User: The target is a plasmid stabilization system protein from Planctomycetota: MDYKLIWSPDALTDIEAIGDYISRDSAFYAESTVLKIYESPQSLVNFPKQGRVIPEIGNQNIRELFVFQYRIIYEIKCDEIHILTVIHGKRLLERDQI

The starting antibody Fv is: VH: QVQLQESGPGLVKPSETLSLTCSVSGASKHDPNLIWIRQPAGKGLEWIGRFLVINLIKYNPSLRSRVTMSVDTSKNQFSLKLTSVTAADTAVYYCARYVYDEDEGELSDYWGQGTLVTVSS VL: DIQMTQSPATLSASVGDRVSITCRASQSIKDNIAWYQQKPGKAPKLLIYKASDLQSGVPSRFSGSGSGSEFTLTISSLQPDDFAIYYCQQFSPTGDTFGQGTKVEIK

Structure prediction before any mutation:
């Protein structure tokens, strides 16, 4: 099955904020990091269940990938994969972010 | 070899919309990295806008109300539109790309040759 | 918005001279600065990034120094190919602004 990858506005805002934070220290590393975060979920179009089910949510369709210290939170909806938010790995996921 | 090429009409009438395309070859169609820069004759360089990723663009605040940037990923083509142009928008327009290799700690830059756009009645 | 103030605007020098060009940022940018060379009718060419890292293929007579808000591009022994306009560029969350440029011309 060919899935379609969809980035939510909130998730795009999250990676912009991550890039802005890193860029105060290293602009070129920030750009590379943002790109790696943006590209890494592309594998989900072939392997939608690759990410770990998030234990605190308990929904088989809401999963996470780790890239560096960040959690990419996504949802499998029919033939679509929705990137919901990107948060720091030590940060608790809040229900209003999904 | 990564190559960038600007294209578009060289002459635009005042109050109309300037439209340019940057075609990228020798690079992934999934790499969204591109910046538009302009240079009026005998003057310095001015950034216009930069893609962070395909759907996330930072615009120069002085141009934000008039500028729109977009990408056609299937053609690896990046577009710039600037509305309501005046003679002050006459410049050479460049597209550029920076590629940072974090393993080597190296930055590479790629520029188009530039295209002159003249705003004249 | 971070301004880059570049000086001098024009620098007259002879082959073999040591020349220096400065850029001052209106706020600290750490080492998030690049230097470019531009010749007439050509696109800019990257020389230095991260304040002091030399781009591959750029002659070792080019060097960069500084951190925070004050930066210098130095050409240790000016060559005929070095007569050009030089720009600094900062990279920040608010934008990618350039200095005004320094024309290095033959005395």
């Amino acid at each position: 099955m060919d899935y379609k990858l969809i980035w939510s506005p909130d998730a795009l805002t999250d990676i912009e904020a991550i890039g802005d934070y890193i860029s105060r220290d290293s602009a070129f590393y920030a750009e590379s990091t943002v790109l790696k975060i943006y590209e890494s979920p592309q594998s989900l179009v072939n392997f939608p269940k690759q990410g770990r089910v998030i234990p605190e949510i308990g929904n088989q369709n809401i999963r996470e990938l780790f890239v560096f210290q960040y959690r990419i939170i996504y949802e499998i909806k029919c033939d679509e994969i929705h990137i919901l938010t990107v948060i720091h790995g030590k940060r608790l996921l809040e229900r209003d972010q999904i | 070899q990564v190559q960038l090429q600007e294209s578009g009409p060289g002459l635009v009438k005042p109050s109309e919309t300037l439209s340019l395309t940057c075609s990228v070859s020798g690079a992934s169609k999934h790499d969204p990295n591109l910046i538009w820069i302009r240079q009026p004759a005998g003057k310095g360089l001015e950034w216009i806008g930069r893609f962070l990723v395909i759907n996330l663009i930072k615009y120069n605040p002085s141009l934000r109300s008039r500028v729109t940037m977009s990408v056609d990923t299937s053609k690896n083509q990046f577009s710039l539109k600037l509305t309501s142009v005046t003679a002050a928008d006459t410049a050479v327009y460049y597209c550029a790309r920076y590629v940072y290799d974090e393993d080597e700690g190296e930055l590479s830059d790629y520029w188009g040759q530039g295209t002159l756009v003249t705003v004249s009645s | 918005d971070i301004q880059m103030t570049q000086s001098p605007a024009t620098l007259s020098a002879s082959v073999g001279d040591r020349v220096s060009i400065t850029c001052r940022a209106s706020q600290s940018i750490k080492d998030n600065i690049a230097w470019y060379q531009q010749k007439p009718g050509k696109a800019p060419k990257l020389l230095i990034y991260k304040a002091s890292d030399l781009q591959s293929g750029v002659p070792s007579r080019f060097s960069g120094s500084g951190s925070g808000s004050e930066f210098t591009l130095t050409i240790s022994s000016l060559q005929p190919d070095d007569f050009a306009i030089y720009y600094c560029q900062q990279f920040s969350p608010t934008g990618d602004t350039f200095g005004q440029g320094t024309k290095v011309e033959i005395k």

Where do they meet?

Model: On a mostly helical surface. Numbering is sequential along each chain; binder residues carry VH or VL, and unprefixed residues are the target's. CDR-H2 meets acidic E16 and D20 and hydrophobic I15 and Y38, while CDR-H3 and CDR-L3 share F28. All structures and outcomes here are a model's predictions, plausible but untested by experiment.

User: What do VH Y100F, VL N32D and VL D53S do in the first trial?

Model: The variant ranks far lower. Originally, VH Y100 touches F28, VL N32 hydrogen-bonds to the S23 and A27 backbone, and VL D53 has no stable partner. The variant cannot be placed reliably, so contacts cannot explain the drop. The start remains the template, the best design so far.

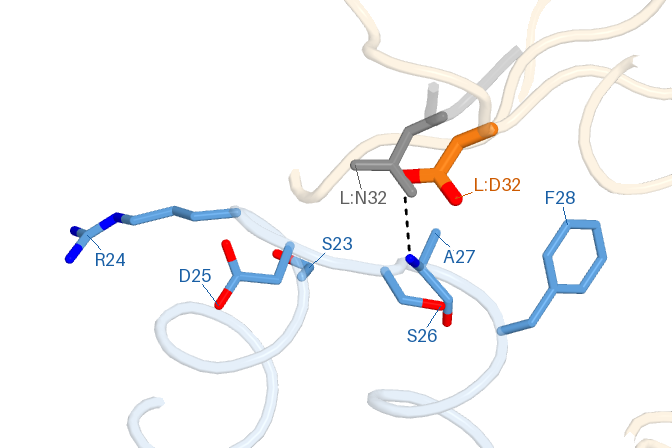
VL N32D near S23 and A27, with the old side chain gray, the new orange and target residues blue. Dashes in these pictures mark polar contacts in a single prediction; the text follows the consensus of the predictions, so the two can differ.

User: What about VH V53I and VH Y100F with VL F91Y and VL P93W?

Model: The calculation disfavors them. Both VH positions keep their partners. VL Y91 gains a hydrogen bond to E31, and VL W93 spreads from G19 to V34, but VL positions 32 and 91 stop packing against A27. The added bulk may unseat these loops.

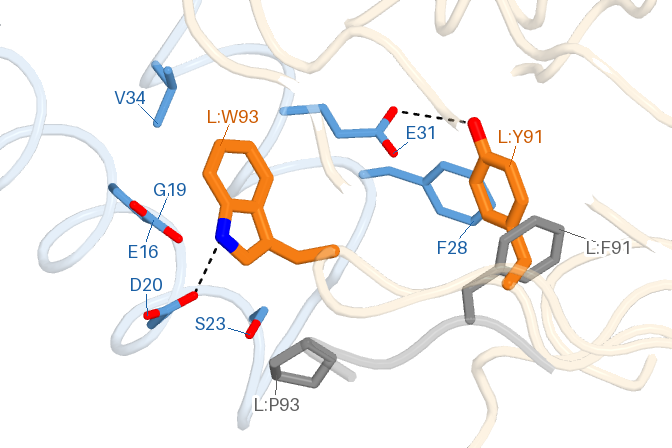
VL P93W and VL F91Y near D20, F28 and E31, with the old binder laid onto the new pose.

User: And VH N33F with VH L56S?

Model: This pair ranks lower. VH F33 trades a hydrogen bond to E31 for packing against F28 and E31, while VH S56 makes the opposite trade at E16. VH P32 loses L35 and VH V53 loses Y38, so poorer hydrophobic coverage may be the cost.

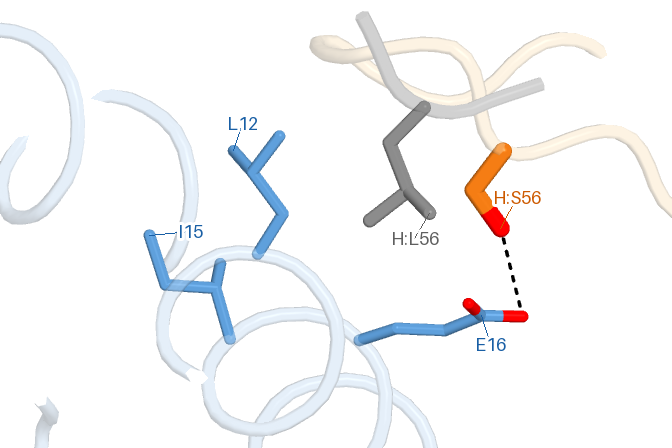
VH L56S beside L12, I15 and E16.

User: How do VH I54P, VH K58Y, VH G105E and VL T94R fare?

Model: They rank higher and form the new template. Unlike the threonine, VL R94 reaches the target, forming salt bridges with E16 and D20. VH Y58 gives up lysine's bridge to D20 but hydrogen-bonds to E16, VH P54 settles against Y38, and VH E105 finds no lasting partner. Arginine plausibly suits the acidic pair, though this trial isolates no mutation.

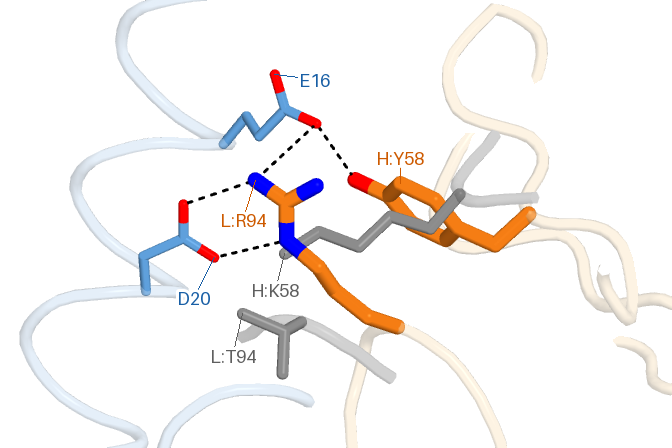
VH K58Y and VL T94R beside E16 and D20.

User: Does VL Q55Y matter?

Model: The ranking is essentially unchanged. Neither side chain engages the target consistently, and the template stays.

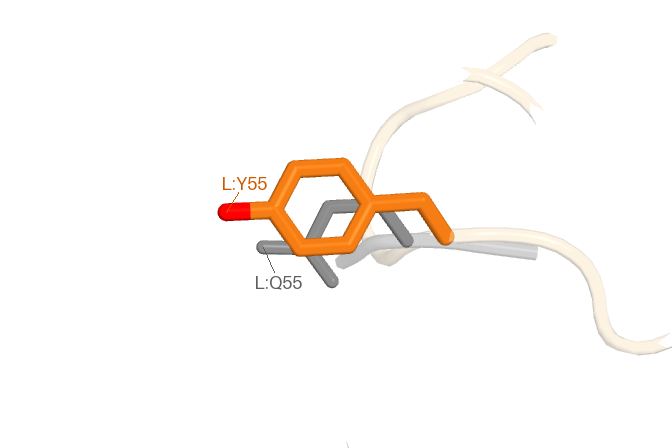
VL Q55Y, with no target residue close enough to draw.

User: What happens with VH P54Y, VH L56E, VL S92D and VL P93V?

Model: They are strongly disfavored. In the template, these positions touch Y38, E16, S23 and A27, but the variant has no dependable pose to compare. Repulsion between VH E56 and E16 is one guess.

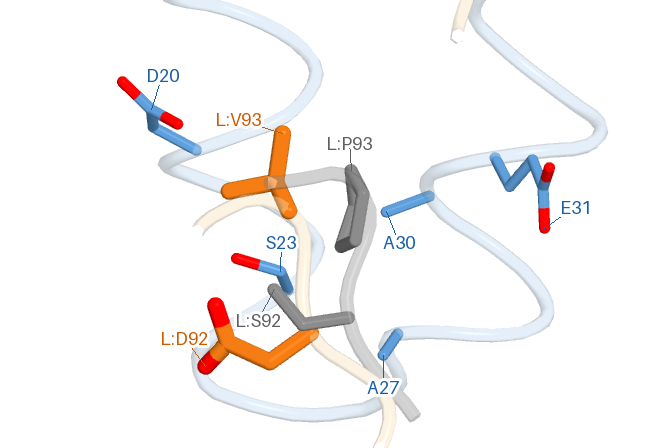
VL P93V and VL S92D near S23 and A27, with the variant laid onto the template's pose.

User: And VL R94Y alone?

Model: It ranks far lower. Tyrosine loses the salt bridges to E16 and D20 and supplies no steady replacement; VH N33 also leaves L35. This single mutation suggests that a long, positive side chain matters here.

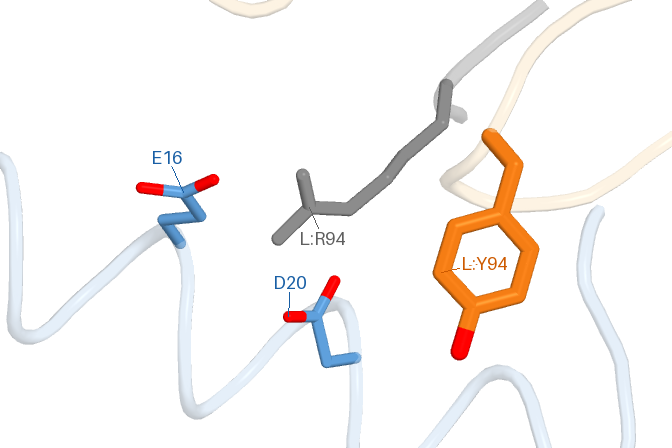
VL R94Y near E16 and D20.

User: What about VH H30S with VL R94S?

Model: The pair is disfavored. VH S30 swaps contact with Q42 for a hydrogen bond to E39, while VL S94 loses the salt bridges. A new hydrogen bond from VH Y58 to D20 may cushion that loss. The template keeps its arginine.

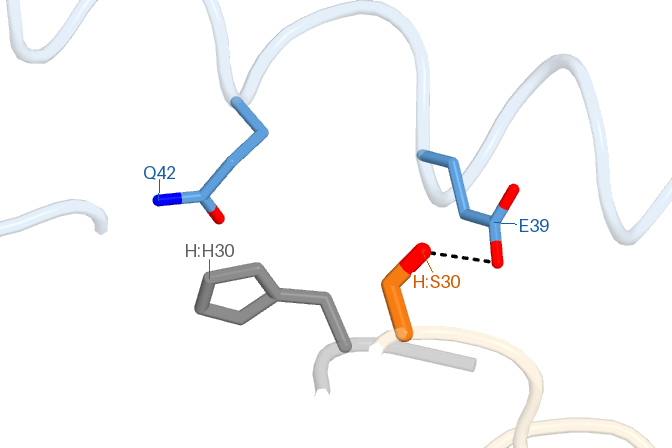
VH H30S near E39 and Q42.

User: How about VH Y98S, VH L107N and VL D31Y?

Model: They rank about level, so the template stands. VH N107 loses leucine's contact with F28, while VL Y31 gains S26, perhaps compensating. VH position 98 only grazes E31 either way.

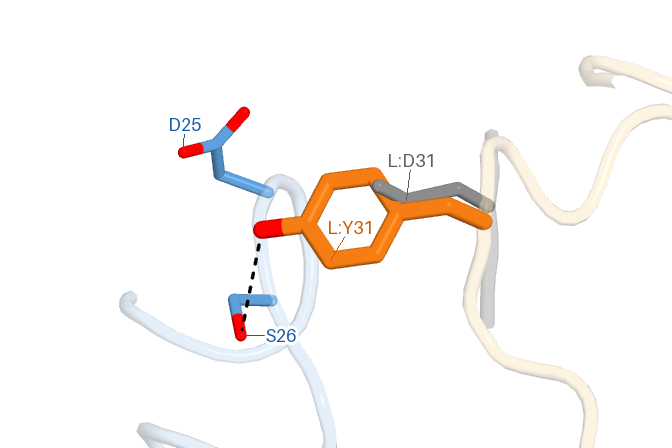
VL D31Y beside D25 and S26.

User: What does VH Y100F do by itself?

Model: The calculation favors it, and it joins the template. The ring still meets F28, Y29 and S32, while new hydrogen bonds link VH E102 to T33 and VH E105 to Y29. Removing the hydroxyl may let CDR-H3 sit better. The earlier losses involving this mutation probably reflect its companions or the older template.

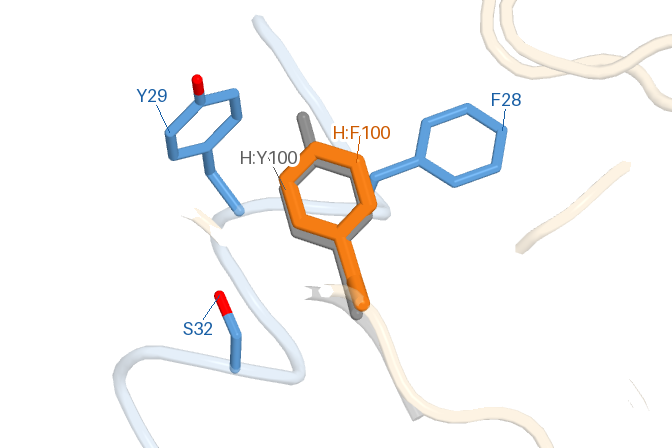
VH Y100F among F28, Y29 and S32.

User: And VH N55G with VL N32D?

Model: Together they rank higher, and both are kept. VH G55 loses a hydrogen bond to Y38 and most contact with L12, while VL D32 retains S26 and A27. Elsewhere, VH R50 gains E31 and VH L52 gains L35, although VL K30 loses its bridge to D25. Glycine may let CDR-H2 relax, but the two mutations' effects are not separated.

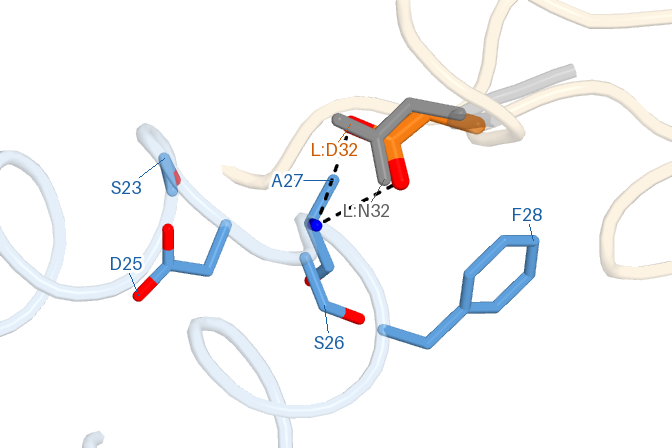
VL N32D beside S26, A27 and F28.

User: What comes of VH Y98F, VL D32N and VL F91Y?

Model: Roughly a tie, leaving the template unchanged. VL Y91 adds a hydrogen bond to E31 as VH N33 loses its own, VL N32 adds contact with F28, and VH F98 stays marginal. Gains and losses may cancel.

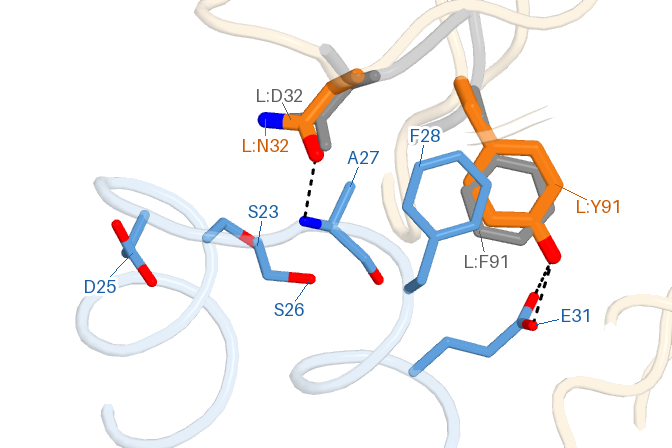
VL D32N and VL F91Y near A27, F28 and E31.

User: How do VH V99R, VL S92G and VL P93L compare?

Model: They are favored and carried forward. Where valine had no stable partner, VH R99 lies against L35 and forms a salt bridge with E39. VL L93 reaches G19, A30 and E31 in place of A27, which VL G92 still just brushes. VH F100 gains backbone hydrogen bonds, and VH D103 pairs with K36. Both packing and charge pairing may contribute.

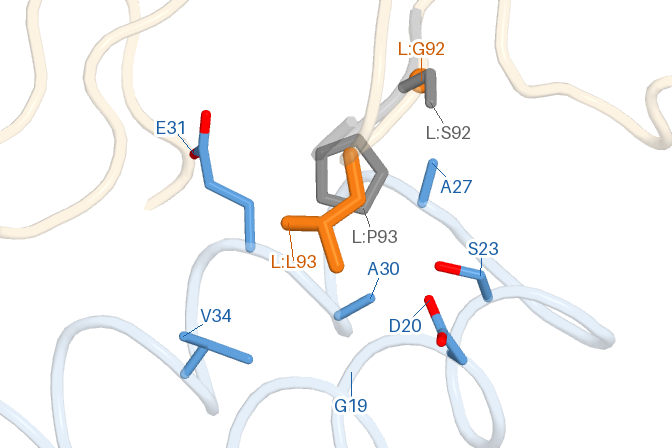
VL P93L and VL S92G near G19, A27, A30 and E31.

User: What about VH E102A?

Model: The ranking hardly moves, and the template keeps glutamate. Alanine loses F68 and the side-chain hydrogen bonds to S32 and T33, but retains Y29 and its backbone bond to S32. The lost bonds may barely repay the cost of taking glutamate out of water.

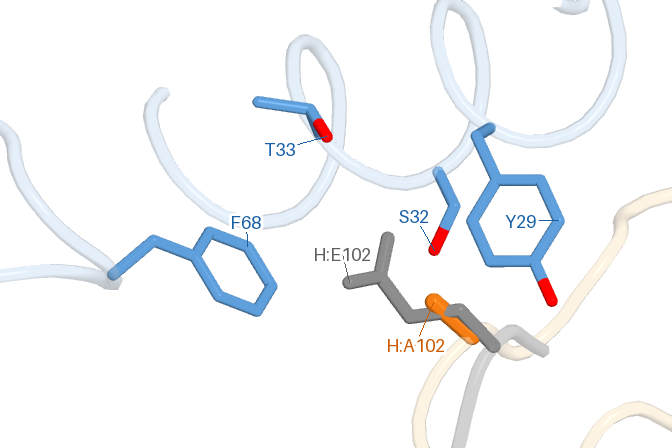
VH E102A near Y29, S32, T33 and F68.

User: And VH V53I, VH L107M and VL I33L?

Model: This trial comes out about even and is not adopted. VH I53 adds I15 alongside Y38, VH M107 keeps F28, and VL L33 remains peripheral. These conservative hydrophobic swaps seem tolerated.

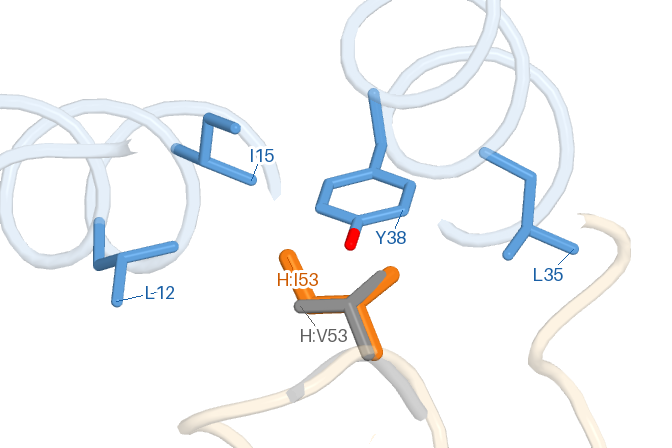
VH V53I near I15 and Y38.

User: What do VH D31T, VH N33T and VH R99S do?

Model: They rank about the same, so the template holds. VH S99 loses L35 and the E39 salt bridge, but VH T31 replaces a like-charge approach to E39 with a hydrogen bond, and VH T33 keeps L35. Relieving repulsion may offset the lost attraction.

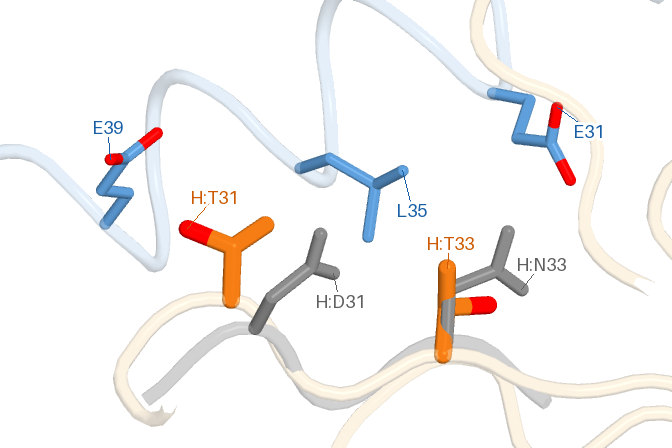
VH N33T and VH D31T near E31, L35 and E39.

User: Which design is best overall?

Model: The current template, which ranks far higher than the start: VH: QVQLQESGPGLVKPSETLSLTCSVSGASKHDPNLIWIRQPAGKGLEWIGRFLVPGLIYYNPSLRSRVTMSVDTSKNQFSLKLTSVTAADTAVYYCARYRFDEDEEELSDYWGQGTLVTVSS VL: DIQMTQSPATLSASVGDRVSITCRASQSIKDDIAWYQQKPGKAPKLLIYKASDLQSGVPSRFSGSGSGSEFTLTISSLQPDDFAIYYCQQFGLRGDTFGQGTKVEIK

It carries I54P, N55G, K58Y, V99R, Y100F and G105E in VH, and N32D, S92G, P93L and T94R in VL.

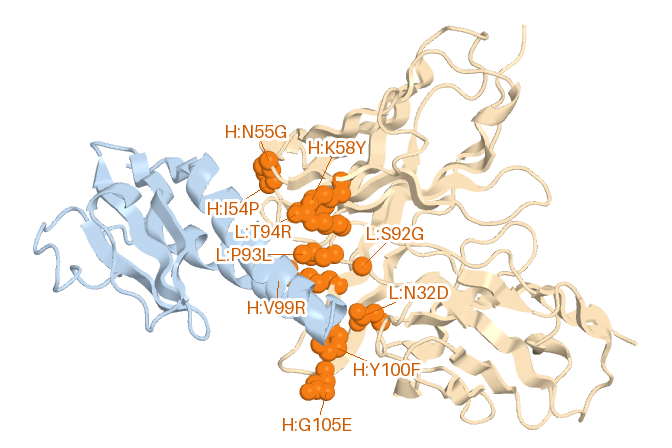
The final complex, with the target pale blue, the binder pale orange and side chains that differ from the start as orange spheres.

User: What does this target want from a binder?

Model: The predictions most clearly favor arginine at VL 94, facing E16 and D20, and phenylalanine over tyrosine at VH 100, against F28 and Y29. Single mutations support both.

Evidence from combinations favors nonpolar side chains at VH 52 to 54 and VH 56 over L35, Y38 and I15, with glycine at VH 55. It also favors leucine at VL 93, while an aromatic ring at VL 91 covers F28. E39 appears to accept either arginine at VH 99 or a neutral hydrogen-bond partner at VH 31.

Avoid losing the positive charge at VL 94. Be cautious with bulky aromatics at VH 33, VH 54 or VL 93, and with polar replacements at VH 56, all seen only in disfavored combinations. Extra contacts alone do not ensure stronger predicted binding.